# A nanobody against a DUF559 domain: reading the interface one substitution at a time

## The target and its site

The target is a DUF559 domain-containing protein from Dysgonomonas, and the sequence used may be one domain of it. DUF stands for "domain of unknown function".

Target sequence: MKLSGNIERKVLYSELHKKLKEVDRFTMPEVPFSHFLPTKRKFRADFLMPVLKIIIEVNGGQFTGGRHTRGGDGYENDLVKINLAQIHGYKVLQFTYQMLKRGEHLKVLQMINNTTSSCVKL

The site studied here is built from several pieces. The helices supply K21, S34, H35 and F36, and the strands L48 and K53. The loops supply R25, F26, M28, V31, P32, L37, P38, T39, P50, V51 and Y90. It is a mixed surface, with greasy and aromatic side chains set among a few positive charges.

The binder is a nanobody, a single antibody domain that reaches its target mainly through three loops, CDR1, CDR2 and CDR3. Both chains are numbered sequentially from their first residue.

Starting binder: EVQLVESGGGLVQPGGSLRLSCAASGRTFSDYFMAWFRQAPGQEREFVAGITPRGGVTLYADSVRGRFTNSRDNSKNTLYLQMNSLRAEDTAVYYCAAPSRTAGGGYSSQGGYTYWGQGTLVTVSS

In silico complex, binder last:
């Protein structure tokens, strides 16, 4: 039995959360930017890895009418969000759900973990 | 094991300021993510502020953002909470907290923390 697209995405998102916590155990999903940046913008991070200062964004919707079809502003709002995070010293890593299915995030997390294991105690 | 002792609570008028301190002893303070929680009568403990081991990231509950400042001095093993523009709803016992190495909760949940101080009472009343 094939999972529906919505259910599969929820599973991939949950598995990503577990993998991120292996690298930074204080990782939390759905964190408002206002909690950790001096902004009144209503942005939220899909995941915040606060010890490492990394934001993870999962960009869905390429196959189901993505942001460029929802009135034109979604893509530019994502750019504003990313720029805001980066000027405040956060690294922003982005994955699509297809990348998560292929495990592309695991290679990235392994590289982060190897670097932080030698330099940062969590 | 780490031992935590809060101080600096008291009675203050609305709009006033207080600075809370949390003295830490035991294991290396600089390795800990540290948090402040507060508990009003009849309420659950709620997250107020968090700060990463080296102080590079601070996190605040929306109710205190812009009014409270969480900071740490690792040379003195001390966590601080500067509270400005205090309101009646800030009245609570304030706790500092630290996780164990094995704690599995997130930064904003009391279940993510193993070590707690005894608390210091802040009363904001006209």
């Amino acid at each position: 039995m094939k999972l529906s697209g919505n259910i599969e995405r929820k599973v991939l998102y949950s598995e990503l959360h577990k993998k991120l916590k292996e690298v930074d155990r204080f990782t939390m999903p759905e964190v408002p930017f206002s909690h950790f940046l001096p902004t009144k913008r209503k942005f939220r991070a899909d995941f915040l890895m606060p010890v490492l200062k990394i934001i993870i964004e999962v960009n869905g919707g390429q196959f189901t009418g993505g942001r460029h079809t929802r009135g034109g502003d979604g893509y530019e709002n994502d750019l504003v969000k990313i720029n805001l995070a980066q000027i405040h010293g956060y690294k922003v890593l982005q994955f699509t759900y297809q990348m998560l299915k292929r495990g592309e995030h695991l290679k990235v997390l392994q590289m982060i973990n190897n670097t932080t294991s030698s330099c940062v105690k969590l | 094991e780490v031992q935590l002792v809060e101080s600096g609570g008291g009675l203050v008028q609305p709009g006033g300021s207080l600075r809370l301190s949390c003295a830490a002893s035991g294991r290396t303070f600089s390795d800990y993510f540290m948090a402040w929680f507060r508990q009003a009568p009849g309420q659950e403990r709620e997250f107020v502020a968090g700060i990463t081991p080296r102080g590079g990231v601070t996190l605040y509950a929306d109710s205190v953002r812009g009014r409270f400042t969480n900071s740490r001095d690792n040379s003195k093993n001390t966590l601080y909470l500067q509270m400005n523009s205090l309101r009646a709803e800030d009245t609570a016992v304030y706790y500092c907290a630290a996780p164990s190495r094995t704690a599995g909760g997130g930064y904003s949940s009391q279940g993510g923390y193993t070590y707690w101080g005894q608390g210091t009472l802040v009363t904001v009343s006209s």

Every structure and every outcome below is computed; nothing has been measured. The model cannot place the starting binder on the target with confidence, so its contacts are unknown. Each candidate is compared with the working design, meaning the best one so far.

## Three loops on the starting binder

What happens when F33A in CDR1, V57L in CDR2, and S100F and Y107H in CDR3 are made together? None of the four original residues has a known contact.

Prediction: the modelled interaction gets weaker, and the working design stays as it is. The candidate has no reliable placement either, so contacts cannot explain the drop.

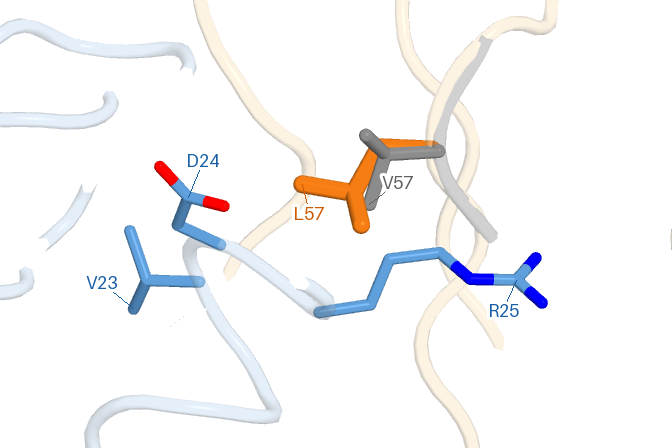
Close-up of V57L, the old binder laid onto the new pose, with target residues V23, D24 and R25; the old side chain is gray, the new one orange and the target's residues blue. These views use one predicted model apiece and draw its polar contacts as dashes; the discussion ignores those that don't recur across predictions.

Can CDR2 take the slightly smaller L59V while CDR3 takes Y107M, which swaps an aromatic ring for a flexible chain? What L59 and Y107 touch is still unknown.

Prediction: the modelled interface deteriorates, and neither substitution is kept. Again no trustworthy placement emerges, and the cause stays open.

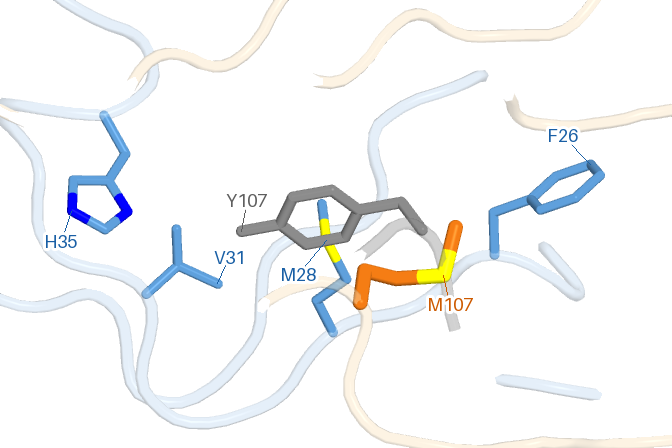
Close-up of Y107M, with target residues F26, M28, V31 and H35.

How does the binder respond to G56R and V57L in CDR2 combined with S100V and R101N in CDR3? Charge is added at 56 and removed at 101, but no contact is known for any of the four residues.

Prediction: this candidate is also weaker in the model, and the working design is unchanged. Without a dependable pose, the loss cannot be assigned to any one substitution.

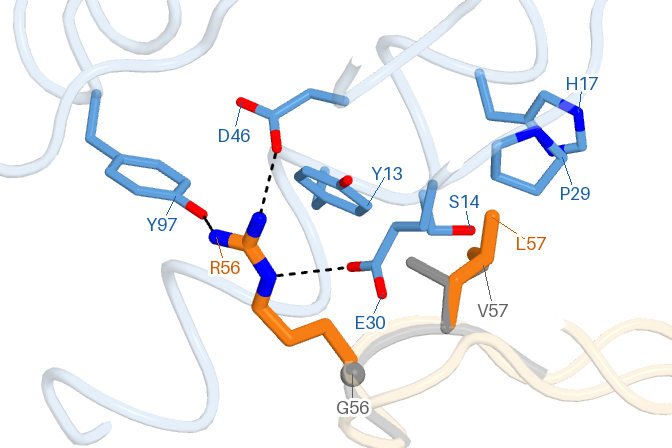
Close-up of V57L and G56R, the old binder laid onto the new pose, with target residues including Y13, H17, E30 and Y97.

Would T58N in CDR2 and Y107V in CDR3 serve better? The first exchanges one polar side chain for another, and the second removes a ring. The contacts of T58 and Y107 are unknown.

Prediction: the modelled interface gets worse, and the starting binder remains the working design. The new residues have no confident contacts to interpret.

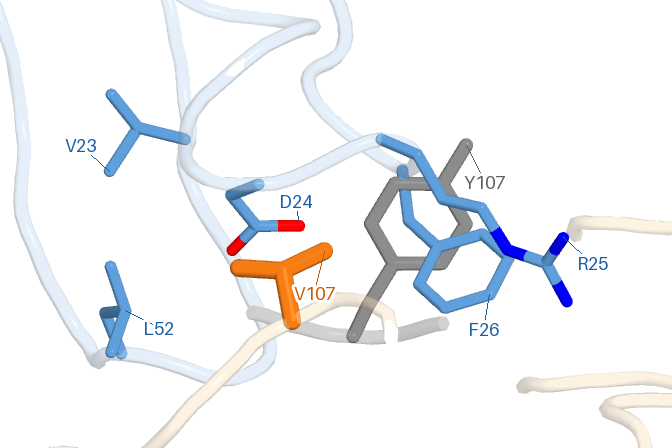
Close-up of Y107V, the old binder laid onto the new pose, with target residues V23, D24, R25, F26 and L52.

## The start of CDR3

What do P99S and S100R do, side by side at the start of CDR3? Proline is rigid and serine is not, while arginine brings length and positive charge. Neither original residue has a known contact.

Prediction: the modelled interaction gets far stronger, and both substitutions are carried forward. The binder now has a confident placement, in which S99 lightly meets the target's F26 and the backbone of R100 hydrogen-bonds to the target's R25. Losing the rigid proline may help the loop settle, though the two changes are not separated.

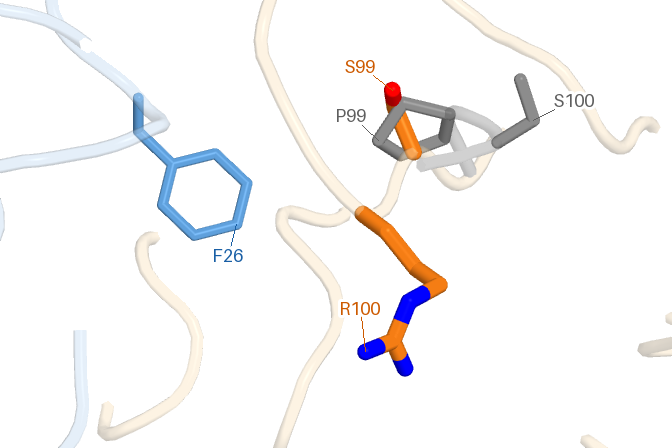
Close-up of S100R and P99S, the old binder laid onto the new pose, with target residue F26.

Does the loop prefer R100F with T102A? In the working design, R100 holds the target's R25 through its backbone. T102 shares a backbone-to-backbone hydrogen bond with R25, rests against F26, and uses its side chain to hydrogen-bond to the backbone of T27.

Prediction: the modelled interface stays about the same, so the working design is retained. F100 keeps the backbone bond and adds contact with R25, while A102 loses only the bond to T27. The gain and the loss may roughly cancel.

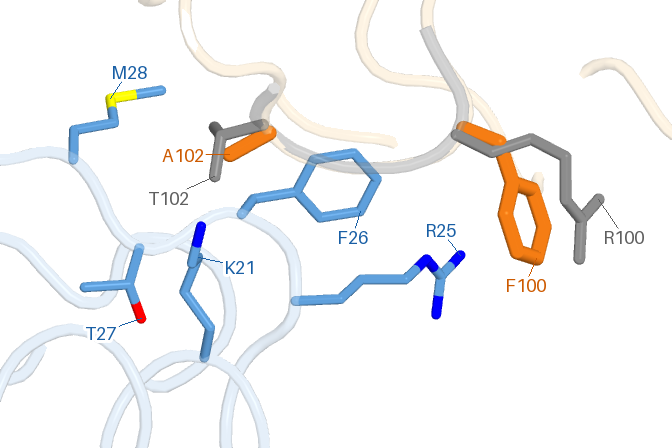
Close-up of T102A and R100F, with target residues K21, R25, F26, T27 and M28.

## Around Y107, L59 and V57

What follows from Y32H in CDR1 with R101K, T102N and Y107M in CDR3? Y32 lightly meets F26, R101 lies against R25, and T102 has the contacts just described. Y107 nestles against M28 and V31 and hydrogen-bonds to H35.

Prediction: the modelled interaction gets much weaker, and nothing is adopted. The confident placement is gone, and all four known sets of contacts go with it. Methionine cannot replace tyrosine's hydroxyl, which may contribute, but four changes are tangled together.

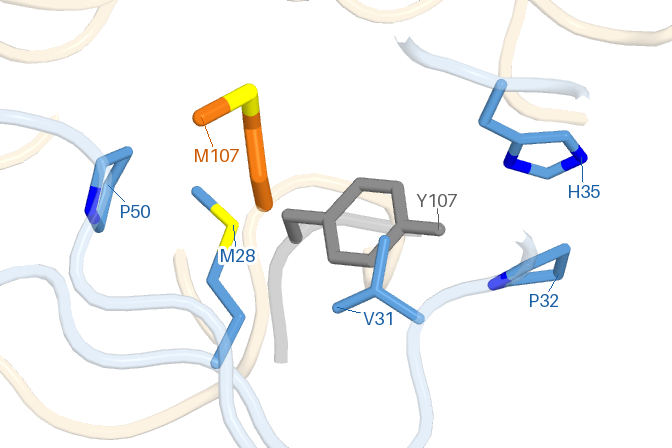
Close-up of Y107M, the variant laid onto the earlier design's pose, with target residues M28, V31, P32, H35 and P50.

Can L59E in CDR2 and Y107F in CDR3 be accommodated? L59 sits against M28, H35 and F36. Y107 touches M28 and V31 and bonds to H35.

Prediction: the modelled interface deteriorates sharply, and the working design stands. No reliable contacts remain. A charged glutamate is probably a poor match for the greasy surroundings of L59, although the lost hydroxyl at 107 could also matter.

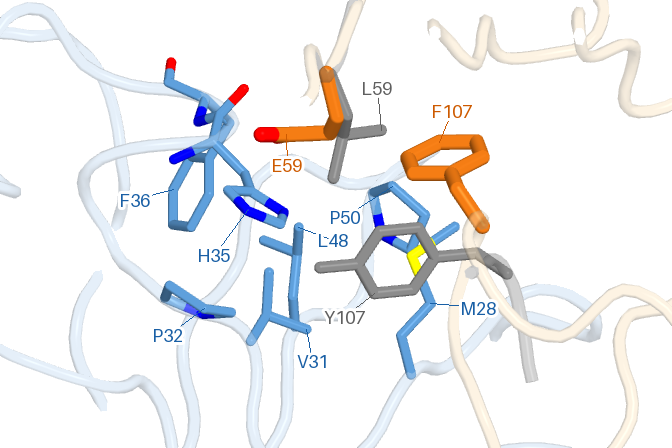
Close-up of L59E and Y107F, the variant laid onto the earlier design's pose, with target residues including M28, V31, H35 and F36.

What if all three loops change, through D31E, F33R, V57T and Y107Q? D31 bonds to R25 through its backbone, and F33 lies against F26 and M28. V57 meets P50, K53 and Y90, while Y107 contacts M28, V31 and H35.

Prediction: the candidate is far weaker in the model and is set aside. Its placement is no longer trustworthy. Three of the changes make nonpolar or aromatic positions more polar, a likely mismatch with this surface, but no single culprit can be named.

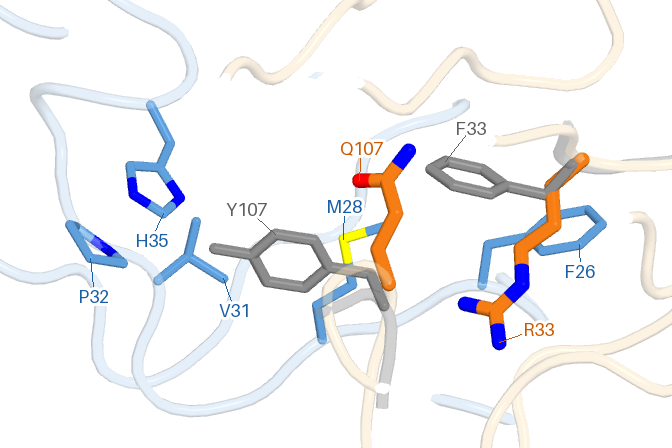
Close-up of Y107Q and F33R, the variant laid onto the earlier design's pose, with target residues F26, M28, V31, P32 and H35.

How does CDR2 fare with P53V and V57Q? P53 rests on F26, and V57 covers P50, K53 and Y90.

Prediction: the modelled interaction weakens greatly, and the working design does not change. Neither new residue has a dependable contact. Polar glutamine may suit the spot beside P50 and Y90 less well than valine, though P53V clouds the comparison.

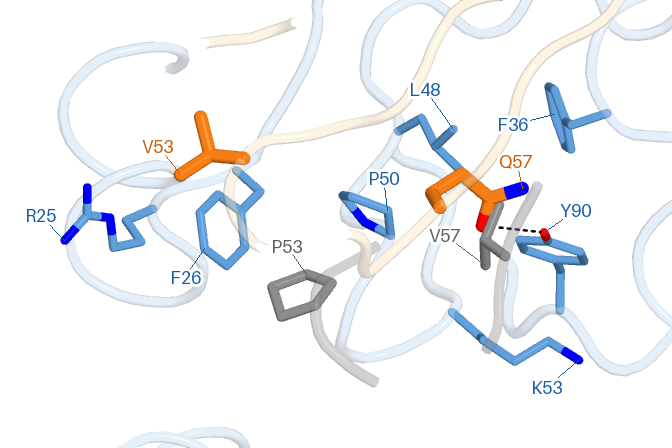
Close-up of V57Q and P53V, with target residues including F26, P50, K53 and Y90.

## The middle of CDR3

What does CDR3 gain or lose with R100Y, T102L, A103G and G105S? R100 bonds to R25 through its backbone. T102 contacts R25, F26 and T27, whereas A103 and G105 have no lasting contact with the target.

Prediction: the modelled interface improves, and all four substitutions join the working design. Y100 keeps the backbone bond and also lies against R25. L102 gives up its hydrogen bonds but now covers both F26 and M28. Leucine's larger nonpolar surface probably suits these neighbors, though the four changes are not separated.

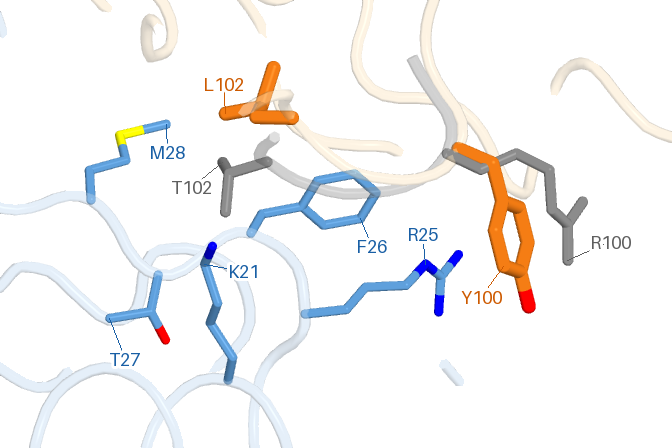
Close-up of T102L and R100Y, with target residues K21, R25, F26, T27 and M28.

## CDR2 and CDR3 against the target

Does the working design tolerate R54K and V57L in CDR2 with Y100V and R101N in CDR3? R54 has no lasting contact, and V57 meets P50, K53 and Y90. Y100 touches R25 and bonds to it through its backbone, while R101 only grazes R25 and F26.

Prediction: the modelled interaction is essentially unchanged, and the working design is kept. L57 preserves all three of valine's contacts, as expected from another nonpolar side chain. V100 keeps only the backbone bond, and N101 still grazes the same pair. New backbone bonds run from G56 to K53 and from L102 to K21.

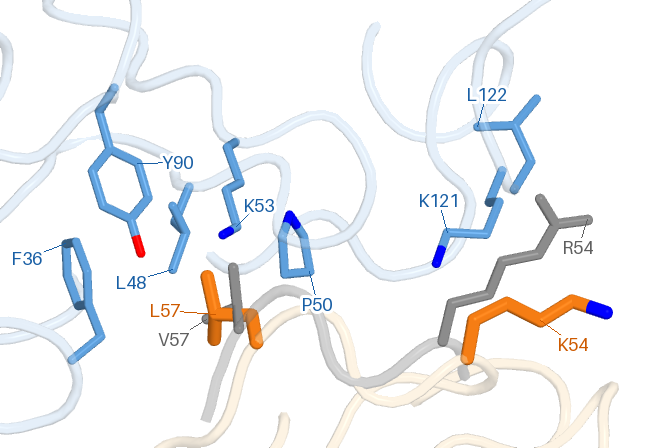
Close-up of V57L and R54K, with target residues including P50, K53 and Y90.

Are T52S and L59I, two modest substitutions in CDR2, interchangeable with the originals? T52 rests against P50, and L59 touches M28, H35 and F36.

Prediction: the modelled interface becomes much worse, and neither is adopted. The confident placement disappears. Serine is smaller than threonine, and isoleucine is branched differently from leucine, so a poorer fit is possible, but the size of the drop is not explained.

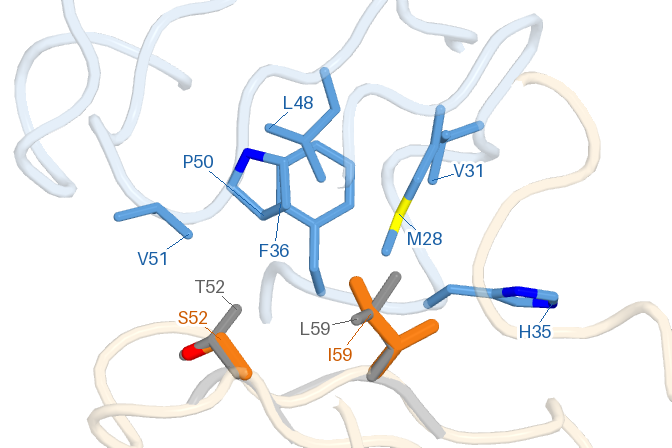
Close-up of L59I and T52S, the variant laid onto the earlier design's pose, with target residues including M28, H35, F36 and P50.

Can CDR3 carry Y100H and R101F? Y100 lies against R25 and bonds to it through its backbone, and R101 brushes R25 and F26.

Prediction: there is little to separate the candidate from the working design, which stays in place. H100 and F101 reproduce the contacts of the residues they replace. Histidine is aromatic too, which may be why it substitutes so smoothly.

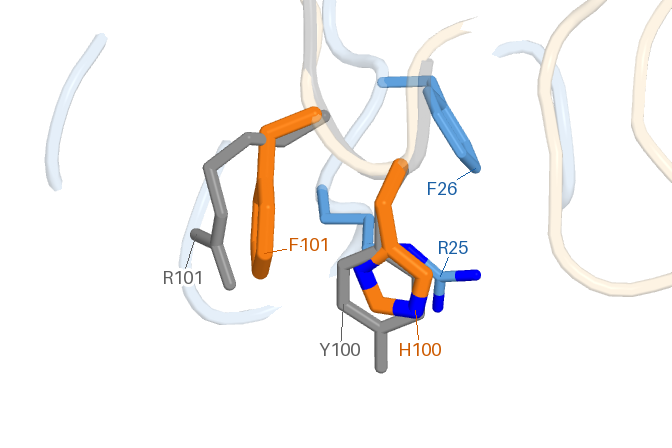
Close-up of Y100H and R101F, with target residues R25 and F26.

What do S99P, Y100S, L102T and S109G do to CDR3? S99 lightly meets F26, Y100 holds R25, and L102 covers F26 and M28. S109 has no lasting contact.

Prediction: the modelled interaction becomes far weaker, and the working design remains. P99 still meets F26, but S100 loses R25 altogether and T102 only grazes it. In CDR2, V57 loses Y90 and L59 loses H35. The small, polar residues at 100 and 102 probably cover too little surface, with S99P a possible contributor.

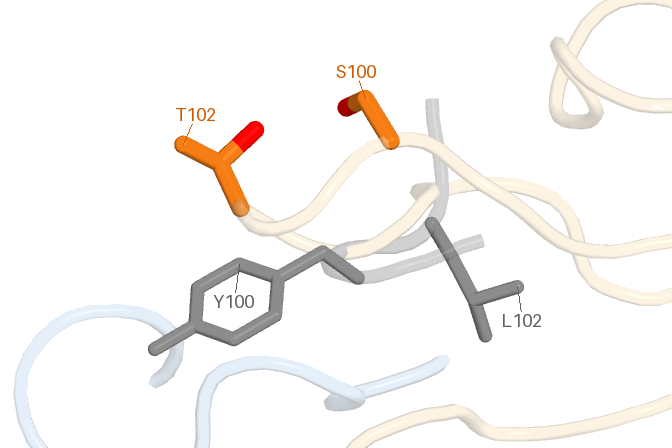
Close-up of L102T and Y100S, the old binder laid onto the new pose, with no target residue close enough to be drawn.

How do L59I, Y100L, L102F and Y107Q behave together? L59 touches M28, H35 and F36, Y100 holds R25, and L102 covers F26 and M28. Y107 contacts M28 and V31 and bonds to H35.

Prediction: the modelled interface declines markedly, and no substitution is retained. I59 loses F36, L100 keeps only its backbone bond, and Q107 keeps only M28. F102 holds its neighbors and even gains a backbone-to-backbone bond with R25. That gain apparently does not make up for the contacts lost elsewhere.

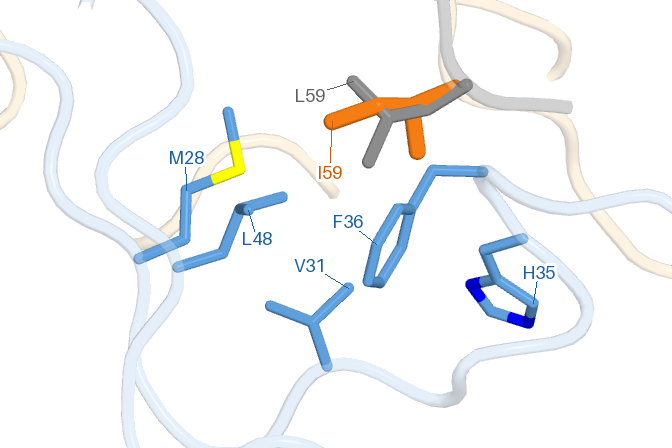
Close-up of L59I, with target residues M28, V31, H35, F36 and L48.

Can a negative charge help beside K53, when V57D comes with D31I, Y100V and L102I? D31 bonds to R25 through its backbone, and V57 meets P50, K53 and Y90. Y100 holds R25, and L102 covers F26 and M28.

Prediction: the modelled interaction is far weaker, and the working design is unchanged. D57 does form a salt bridge with K53 and a hydrogen bond to Y90, but it no longer lies against P50. I31 and V100 keep their backbone bonds. I102 swaps its nonpolar contacts for a backbone bond to K21, and L59 loses H35 and F36, while Y107 gains contact with H35. The polar gains probably do not repay the lost nonpolar contact.

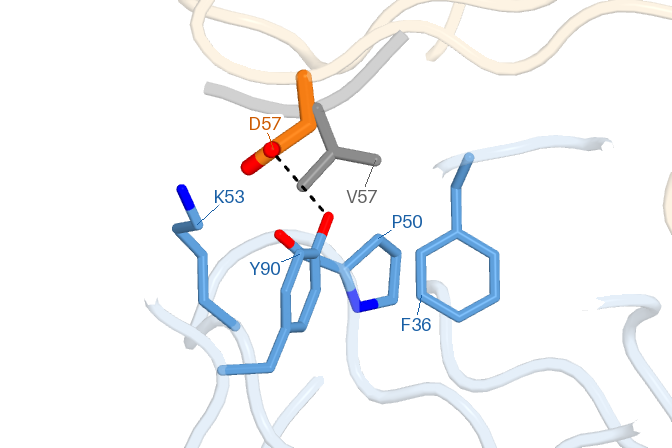
Close-up of V57D, with target residues F36, P50, K53 and Y90.

What is the effect of L102I and Y107E in CDR3? L102 covers F26 and M28, and Y107 contacts M28 and V31 and bonds to H35.

Prediction: the modelled interface deteriorates severely, and the working design is kept. No reliable placement survives. Glutamate loses the aromatic ring and adds charge next to nonpolar M28 and V31, a plausible problem, although L102I may share the blame.

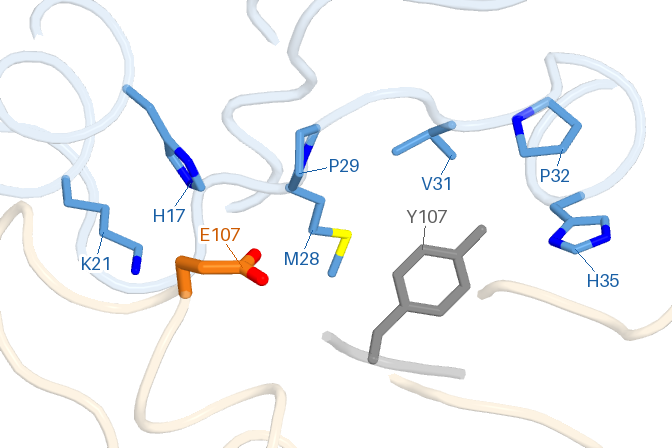
Close-up of Y107E, the variant laid onto the earlier design's pose, with target residues including K21, M28, V31 and H35.

The best design overall is therefore the one carrying S99, Y100, L102, G103 and S105. Its predicted interaction is far stronger than that of the starting binder.

Final binder: EVQLVESGGGLVQPGGSLRLSCAASGRTFSDYFMAWFRQAPGQEREFVAGITPRGGVTLYADSVRGRFTNSRDNSKNTLYLQMNSLRAEDTAVYYCAASYRLGGSGYSSQGGYTYWGQGTLVTVSS

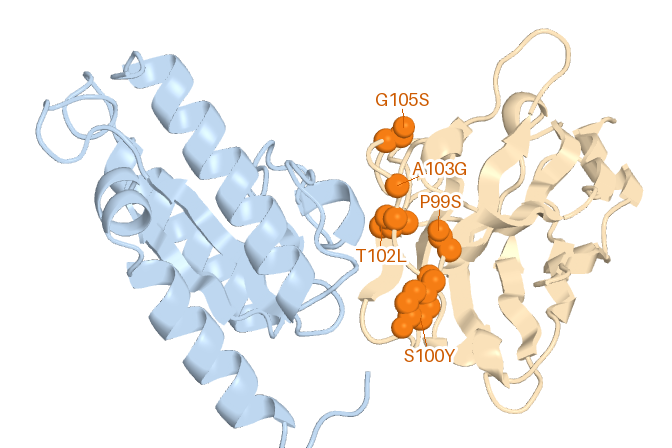
The whole final complex, with the target pale blue, the binder pale orange, and the side chains that differ from the start shown as orange spheres.

## What this target wants from a binder

The predictions favor a broad nonpolar and aromatic surface, anchored by a few hydrogen bonds. F33, P53 and L102 cover the target's F26, with F33 and L102 also reaching M28. L59 and Y107 extend the contact over M28 and H35, and T52 and V57 cover P50.

Position 107 favors tyrosine: every candidate that replaces it does worse, whether with H, M, V, F, Q or E. Position 59 favors leucine, since V, I and E all appear only in weaker candidates. These substitutions always come with others, so the pattern is suggestive rather than proof. At 57, a nonpolar side chain looks best. Leucine is tolerated once the placement is confident, while T, Q and D appear only in much weaker candidates.

Position 102 favors leucine in the final setting, where T, I and F all accompany large losses. Position 100 is more forgiving: Y, F, H and V can all keep the backbone bond to R25, but serine loses it. Positions 54 and 101 also accept some change. At 99, serine looks safer than proline, though it is never tested alone.

The framework residues Y60, D62 and R65 add predicted hydrogen bonds around S34, H35 and T39. They are never varied, so their importance remains open.

What to avoid, then, is charge or extra polarity at 33, 57, 59 and 107, and small polar residues at 100 and 102 together. Even a salt bridge to K53 does not rescue the one candidate that has it.